The target was an anti-sigma factor antagonist from an unclassified Prevotella, possibly a single domain of it.

Target sequence: MDFEVYQIGEQLDSFNSQEVQDGIKAIMDKGSNVVIDMTACDYISSTGLRVLLYSKKVTAAKGLNLYLVGVRDKVKDVMEVTGFNTFFESFSTMEECMEKVKE

Starting nanobody, numbered sequentially along the chain: QVQLVESGGGSVQAGGSLRLSCAASGVTLSTYFMGWFRQAPGKQREFVAAILPVNGYTYYADSVKGRFTITRDNAKNTMYLQMDSLKPEDTAVYYCNAERIINEYGVDVYWGQGTQVTVSS

All structures and binding outcomes here came from computation, and none was checked by experiment.

## Step 1: Tyr59Leu, Glu104Trp and Gly106Ser

The binder's Tyr59, in CDR2, lay against the target's Tyr43, Lys74 and Val78 and hydrogen-bonded to the Ile44 backbone. In CDR3, Glu104 touched target Leu53 and formed a salt bridge with Lys57, while Gly106 grazed Arg50.

Predicted affinity rose, and this variant became the parent sequence. Leu59 kept the packing without the hydrogen bond, and Ser106 stayed peripheral. Trp104 gave up the salt bridge but spread across target Leu53, Tyr54 and Lys57, a surface that plausibly suited a broad ring.

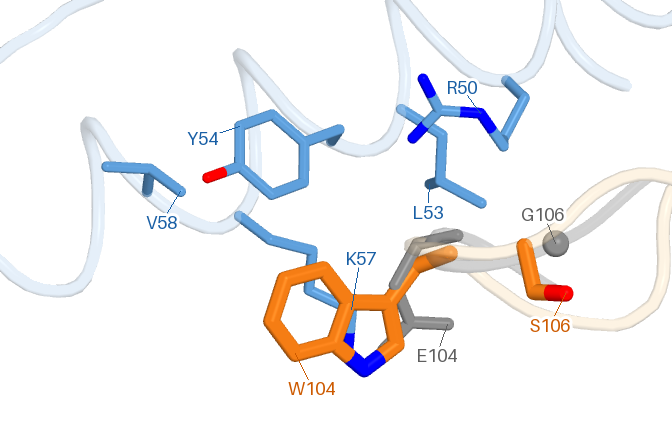
Glu104Trp and Gly106Ser near target Arg50, Leu53, Tyr54 and Lys57, with old side chains gray, new ones orange and target residues blue. In every panel, a dashed line is a polar contact in that particular model; some don't hold up in repeat predictions, and the text doesn't count them.

## Step 2: Phe33Leu

Phe33, in CDR1, touched the target's Ser45, Ser46, Leu49, Val78 and Thr82. The prediction hardly moved, so the parent sequence stayed. Leu33 reached only the serines, suggesting that the ring's hydrophobic contacts were dispensable.

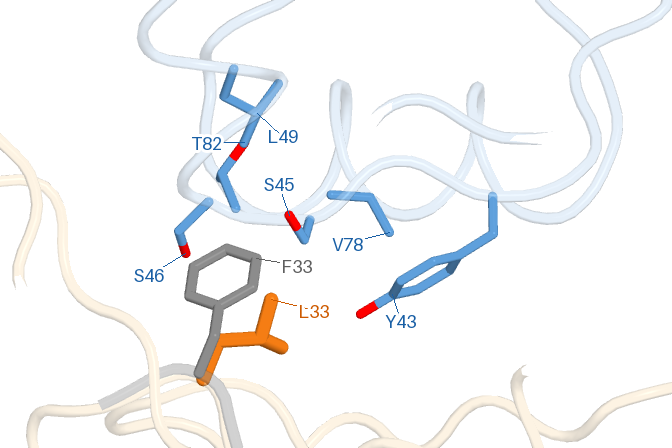
Phe33Leu beside target Ser45, Ser46, Leu49, Val78 and Thr82.

## Step 3: Tyr57Ala, Asn103Leu and Tyr105Ile

Tyr57, in CDR2, hydrogen-bonded to target Asp77 and rested on Val81. Asn103 and Tyr105 skimmed target Arg50, and Tyr105 also brushed Tyr54.

The variant came out far behind in the prediction and was dropped. It could not be docked reliably. Losing Tyr57's ring and hydroxyl was one possible cause, though no substitution was tested alone.

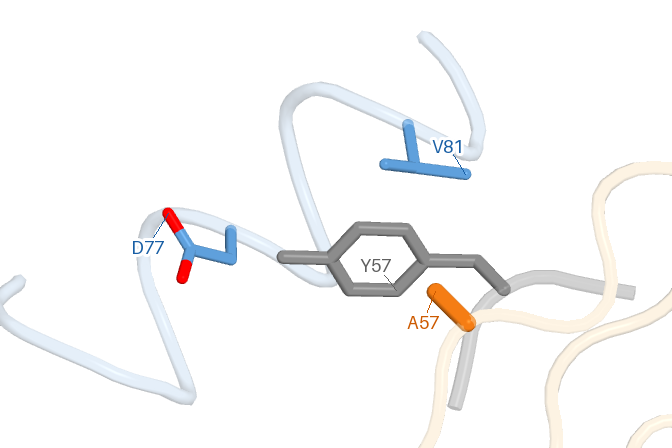
Tyr57Ala near target Asp77 and Val81.

## Step 4: Phe33Pro, Tyr57Glu and Leu59Met

All three original residues faced the target's helix around Val78, with Tyr57 bonded to Asp77. Predicted affinity fell sharply, and the parent sequence was kept. No dependable complex emerged. Glu57 may have repelled Asp77, or proline may have distorted the binder's backbone.

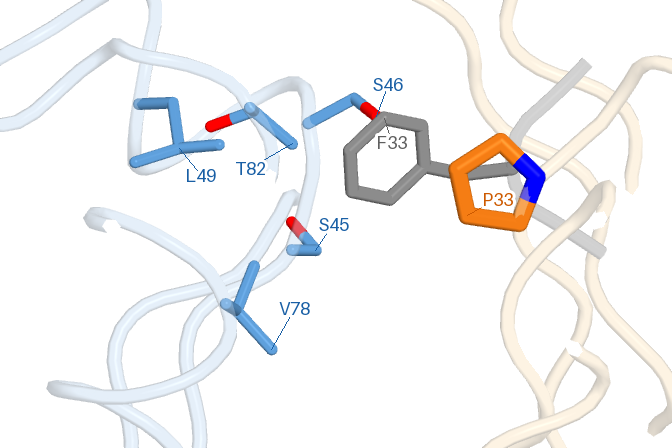
Phe33Pro near target Ser46, Leu49, Val78 and Thr82.

## Step 5: Asn97Gly, Arg100Tyr and Ile101Thr

In CDR3, Asn97 and Arg100 lightly touched target Ser14 and Ser46, respectively, while Ile101 nestled against Ser46, Leu49, Arg50 and Phe84.

This combination finished far behind in the prediction and was discarded. Its position on the target was uncertain. A smaller, polar threonine probably suited the greasy Leu49 and Phe84 patch poorly, though the other substitutions could have disturbed the loop.

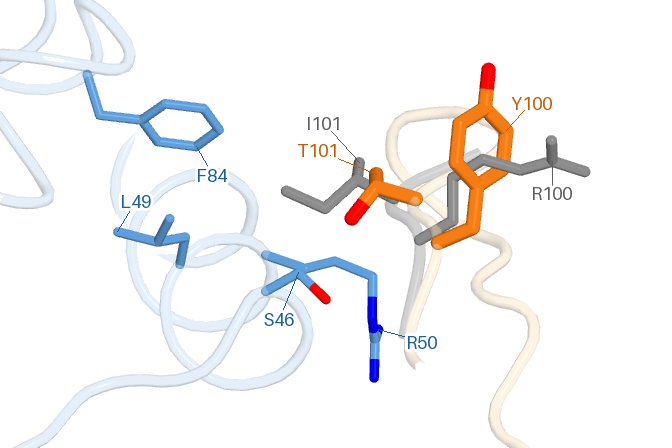
Ile101Thr and Arg100Tyr near target Ser46, Leu49, Arg50 and Phe84.

## Step 6: Leu59Tyr and Trp104Glu

These reversions replaced Leu59, against target Tyr43, Lys74 and Val78, and Trp104, against Leu53, Tyr54 and Lys57. Predicted affinity fell, so neither was kept.

The Ile44 hydrogen bond and Lys57 salt bridge returned, but position 104 lost Tyr54. Since Ser106 remained, the first step's gain apparently depended on Leu59, Trp104 or both.

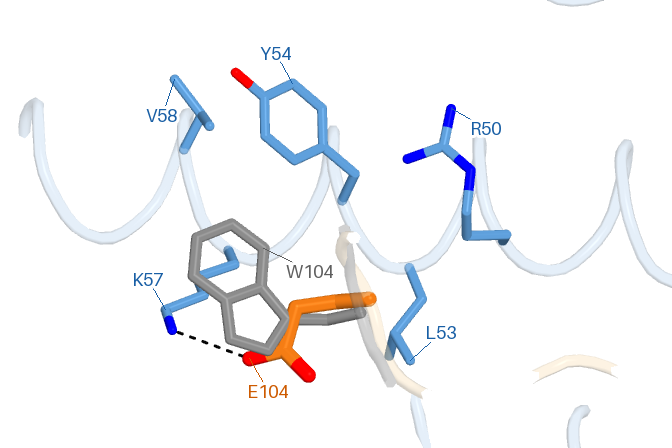
Trp104Glu beside target Leu53, Tyr54 and Lys57.

## Step 7: Phe33Glu, Leu59Tyr and Asp108Glu

Phe33 and Leu59 both touched target Val78 and its surroundings, while Asp108 had no lasting contact. The variant drew level in the prediction, leaving the parent sequence in place.

Glu33 traded hydrophobic contacts for hydrogen bonds to target Tyr43 and Ser46, Tyr59 regained its Ile44 bond, and Glu108 stayed clear. Gains and losses may have cancelled.

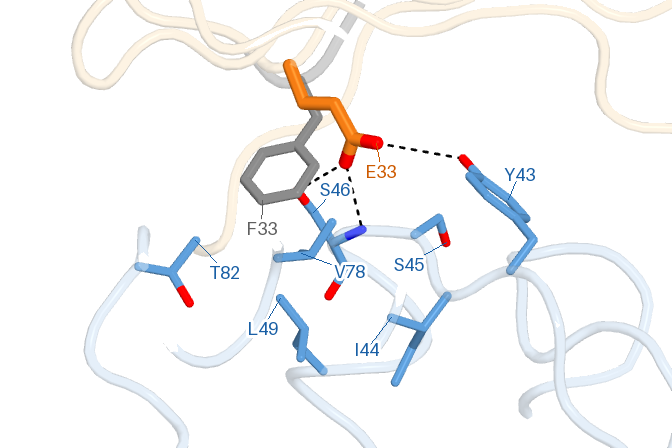
Phe33Glu near target Tyr43, Ser45 and Ser46.

## Step 8: Tyr57Trp, Ser106Gly and Val109Ala

Tyr57 engaged target Asp77 and Val81, Ser106 grazed Arg50, and Val109 leaned on Ser14. A steep fall in predicted affinity ruled the variant out, and no trustworthy binding mode was found. Tryptophan's bulk and missing hydroxyl may have mattered, as may the trimming of CDR3.

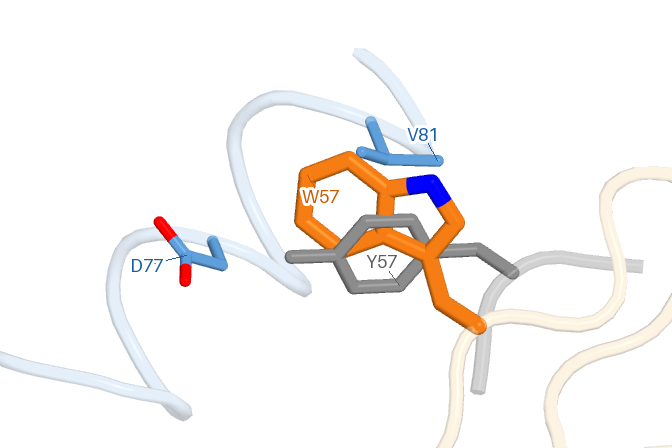
Tyr57Trp near target Asp77 and Val81.

## Step 9: Leu52Ile and Tyr105Val

Leu52, in CDR2, sat against target Val81, and Tyr105 lay at the edge of Arg50 and Tyr54. The pair came out far behind in the prediction and was set aside. Docking was unreliable, and these modest contacts did not explain so large a loss.

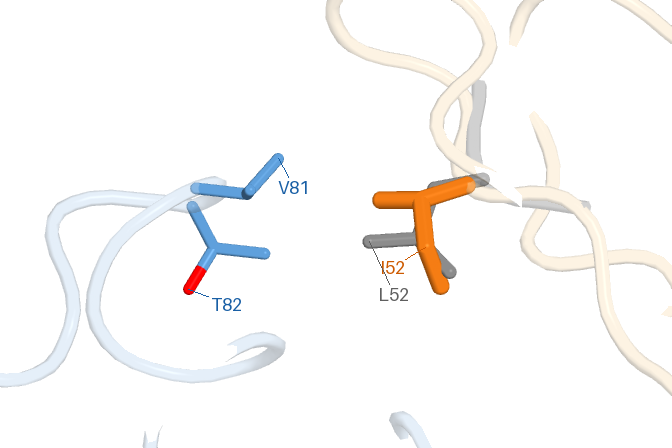
Leu52Ile near target Val81 and Thr82.

## Step 10: Tyr105Trp

Tyr105 only brushed the target's Arg50 and Tyr54. Predicted affinity held steady, and the parent sequence stood. Trp105 merely skimmed Arg50, so the larger ring seemingly found nothing more to grip.

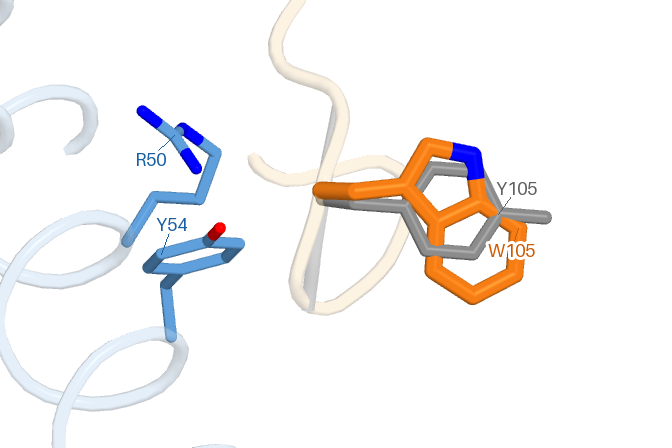
Tyr105Trp near target Arg50 and Tyr54.

## Step 11: Leu52Gly and Tyr105Phe

Leu52 touched target Val81, while Tyr105 made glancing contact with Arg50 and Tyr54. Predicted affinity fell a long way, so both substitutions were dropped. The complex could not be modelled with confidence. With tryptophan tolerated at 105, losing Leu52 seemed the likelier cause, although it was never isolated.

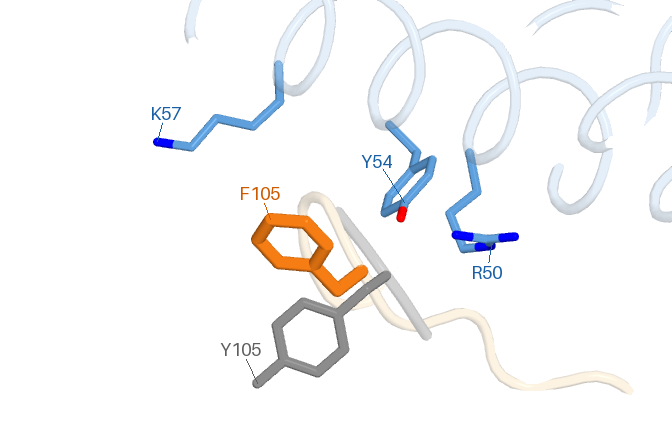
Tyr105Phe near target Arg50, Tyr54 and Lys57.

## Step 12: Tyr57Lys, Leu59Tyr and Glu99Asp

Tyr57 contacted target Asp77 and Val81, and Leu59 touched Tyr43, Lys74 and Val78. Glu99, in CDR3, hydrogen-bonded to target Ser45, Ser46 and Thr47.

The variant came out behind in the prediction and was not adopted. Lys57 of the binder formed a salt bridge with Asp77 but left Val81, and Tyr59 shifted from Tyr43 toward Asp77. Asp99 kept most bonds but lost the one to Ser46's backbone NH. Either poorer packing or the shorter acid could have been responsible.

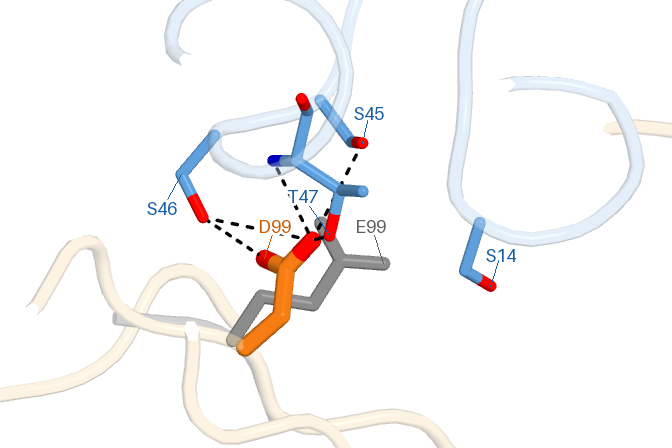
Glu99Asp near target Ser45, Ser46 and Thr47.

## Step 13: Phe33His

Phe33 spanned the target's Ser45 and Ser46 and the neighboring Leu49, Val78 and Thr82. Predicted affinity rose, and His33 entered the parent sequence.

Histidine stayed against the serines and hydrogen-bonded to target Tyr43 and Ser46. Leucine had covered the same serines without benefit, so pairing with these hydroxyl-bearing residues probably made the difference.

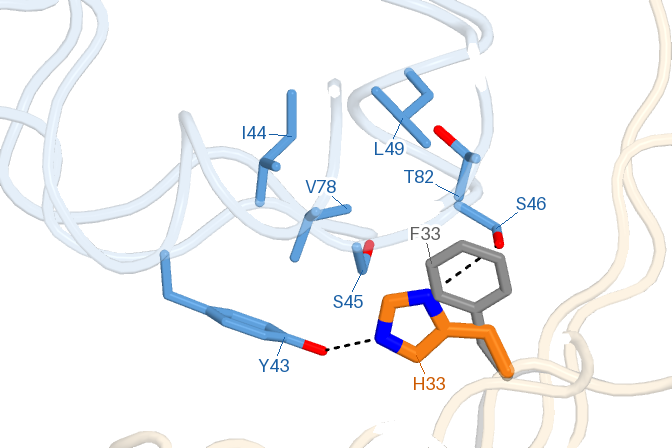
Phe33His beside target Tyr43, Ser45 and Ser46.

## Step 14: Thr58Met

Thr58, in CDR2, had no persistent contact with the target. The prediction was essentially unchanged, and the substitution was not carried forward. Met58 made no steady contact either, which likely explained the tie.

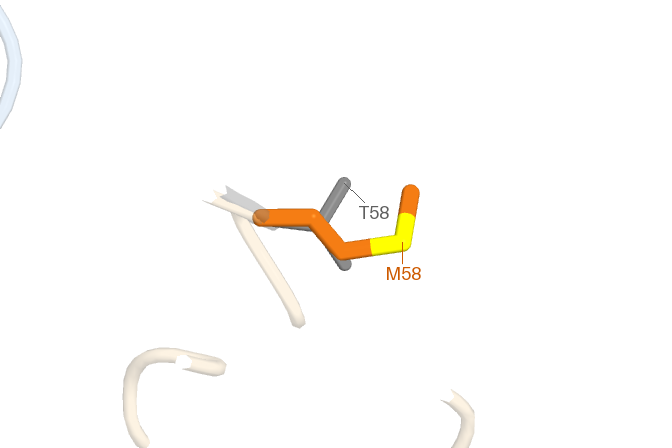
Thr58Met, with no target residue close enough to be drawn.

## Step 15: His33Tyr, Ile101Tyr and Tyr105Met

His33 hydrogen-bonded to target Tyr43 and Ser46, Ile101 lay among Ser46, Leu49, Arg50 and Phe84, and Tyr105 brushed Arg50 and Tyr54. Predicted affinity fell, and the parent sequence was retained.

Tyr33 exchanged histidine's hydrogen bonds for one to the Ile44 backbone, Tyr101 lost Ser46 and Leu49, and Met105 remained marginal. Either new ring may have been too large for its site.

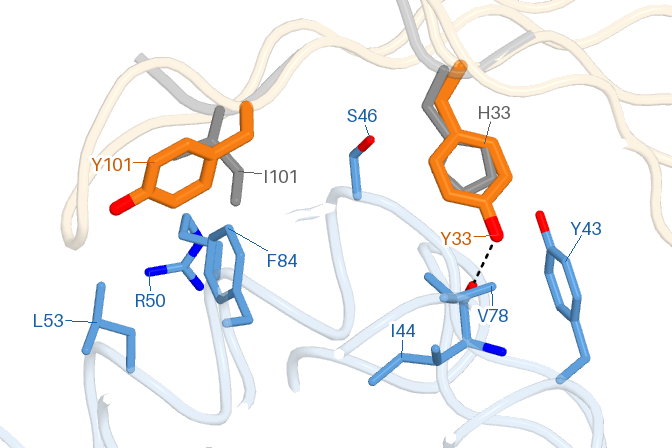
His33Tyr and Ile101Tyr near target Tyr43, Ile44, Ser46, Arg50 and Phe84.

## Step 16: His33Glu and Val109Leu

His33 was bonded to target Tyr43 and Ser46, while Val109 now only grazed Ser14 and Thr47. The variant came out ahead in the prediction and became the parent sequence.

Glu33 kept those bonds and added one to the Ser46 backbone, while Leu109 settled against Ser14. Both plausibly helped, outweighing some lost packing elsewhere, but their shares could not be separated.

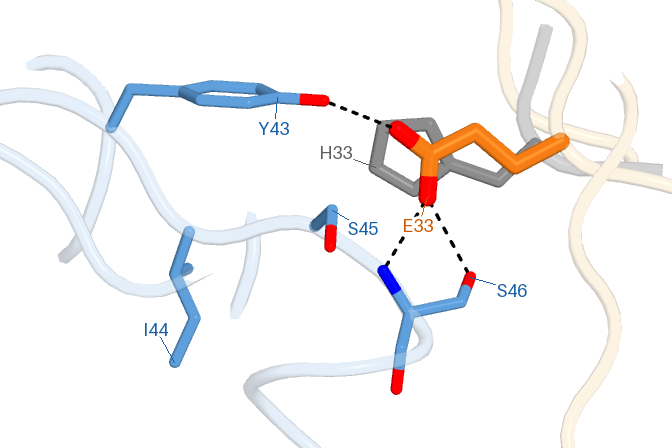
His33Glu beside target Tyr43, Ser45 and Ser46.

## Step 17: Glu99Ser and Ser106Ala

Glu99 hydrogen-bonded to target Ser45 and Thr47 and to the backbone of Ser46 and Thr47, while Ser106 skimmed Arg50. Predicted affinity fell steeply, and the parent sequence stayed.

Ser99 scarcely reached Ser46, binder Glu33 lost its packing against the serines, and Ala106 remained peripheral. The likely cost was removing a carboxylate from the start of a target helix, where exposed backbone NH groups welcome negative charge.

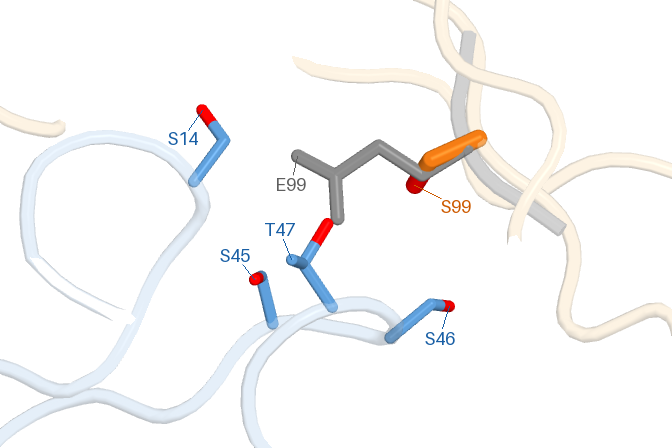
Glu99Ser near target Ser45, Ser46 and Thr47.

## The best design

The variant from step 16 was the best overall, far ahead of the start in the prediction and with a confidently modelled interface. It carried Phe33Glu, Tyr59Leu, Glu104Trp, Gly106Ser and Val109Leu.

Final sequence: QVQLVESGGGSVQAGGSLRLSCAASGVTLSTYEMGWFRQAPGKQREFVAAILPVNGYTLYADSVKGRFTITRDNAKNTMYLQMDSLKPEDTAVYYCNAERIINWYSVDLYWGQGTQVTVSS

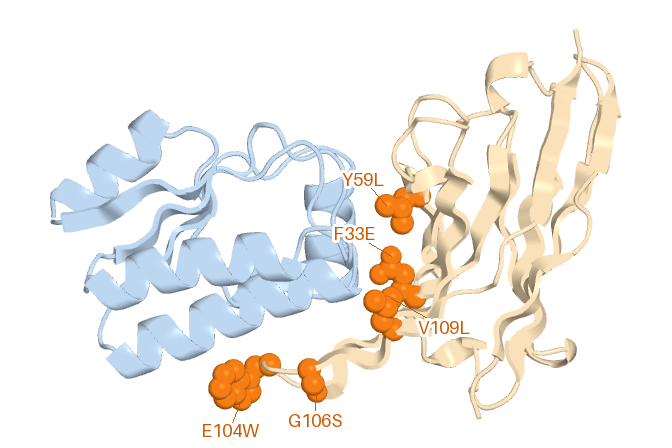
The final complex, with the target pale blue, the binder pale orange and side chains that differ from the start as orange spheres.

## What the target wanted

The predictions favored hydrogen-bonding partners for the target's Tyr43 and Ser45 to Thr47: glutamate at binder position 99, and glutamate or histidine at 33. Around this polar center they favored nonpolar packing, with Ile101 on target Leu49 and Phe84, Trp104 across Leu53, Tyr54 and Lys57, Leu59 on Tyr43 and Val78, and Leu109 by Ser14. Tyr57 supplied both a hydroxyl for target Asp77 and a ring for Val81. The binder's framework also took part, with Phe37, Arg45, Phe47 and Trp111 covering target Phe15 and Tyr43, and Asp62 pairing with Lys74.

The predictions argued against shortening Glu99 or replacing Leu52, Tyr57 or Ile101, although those substitutions were only tried in combinations. Variants that traded packing for a salt bridge at 57 or 104 also came out behind, while the single substitutions at peripheral positions 58 and 105 brought no predicted gain.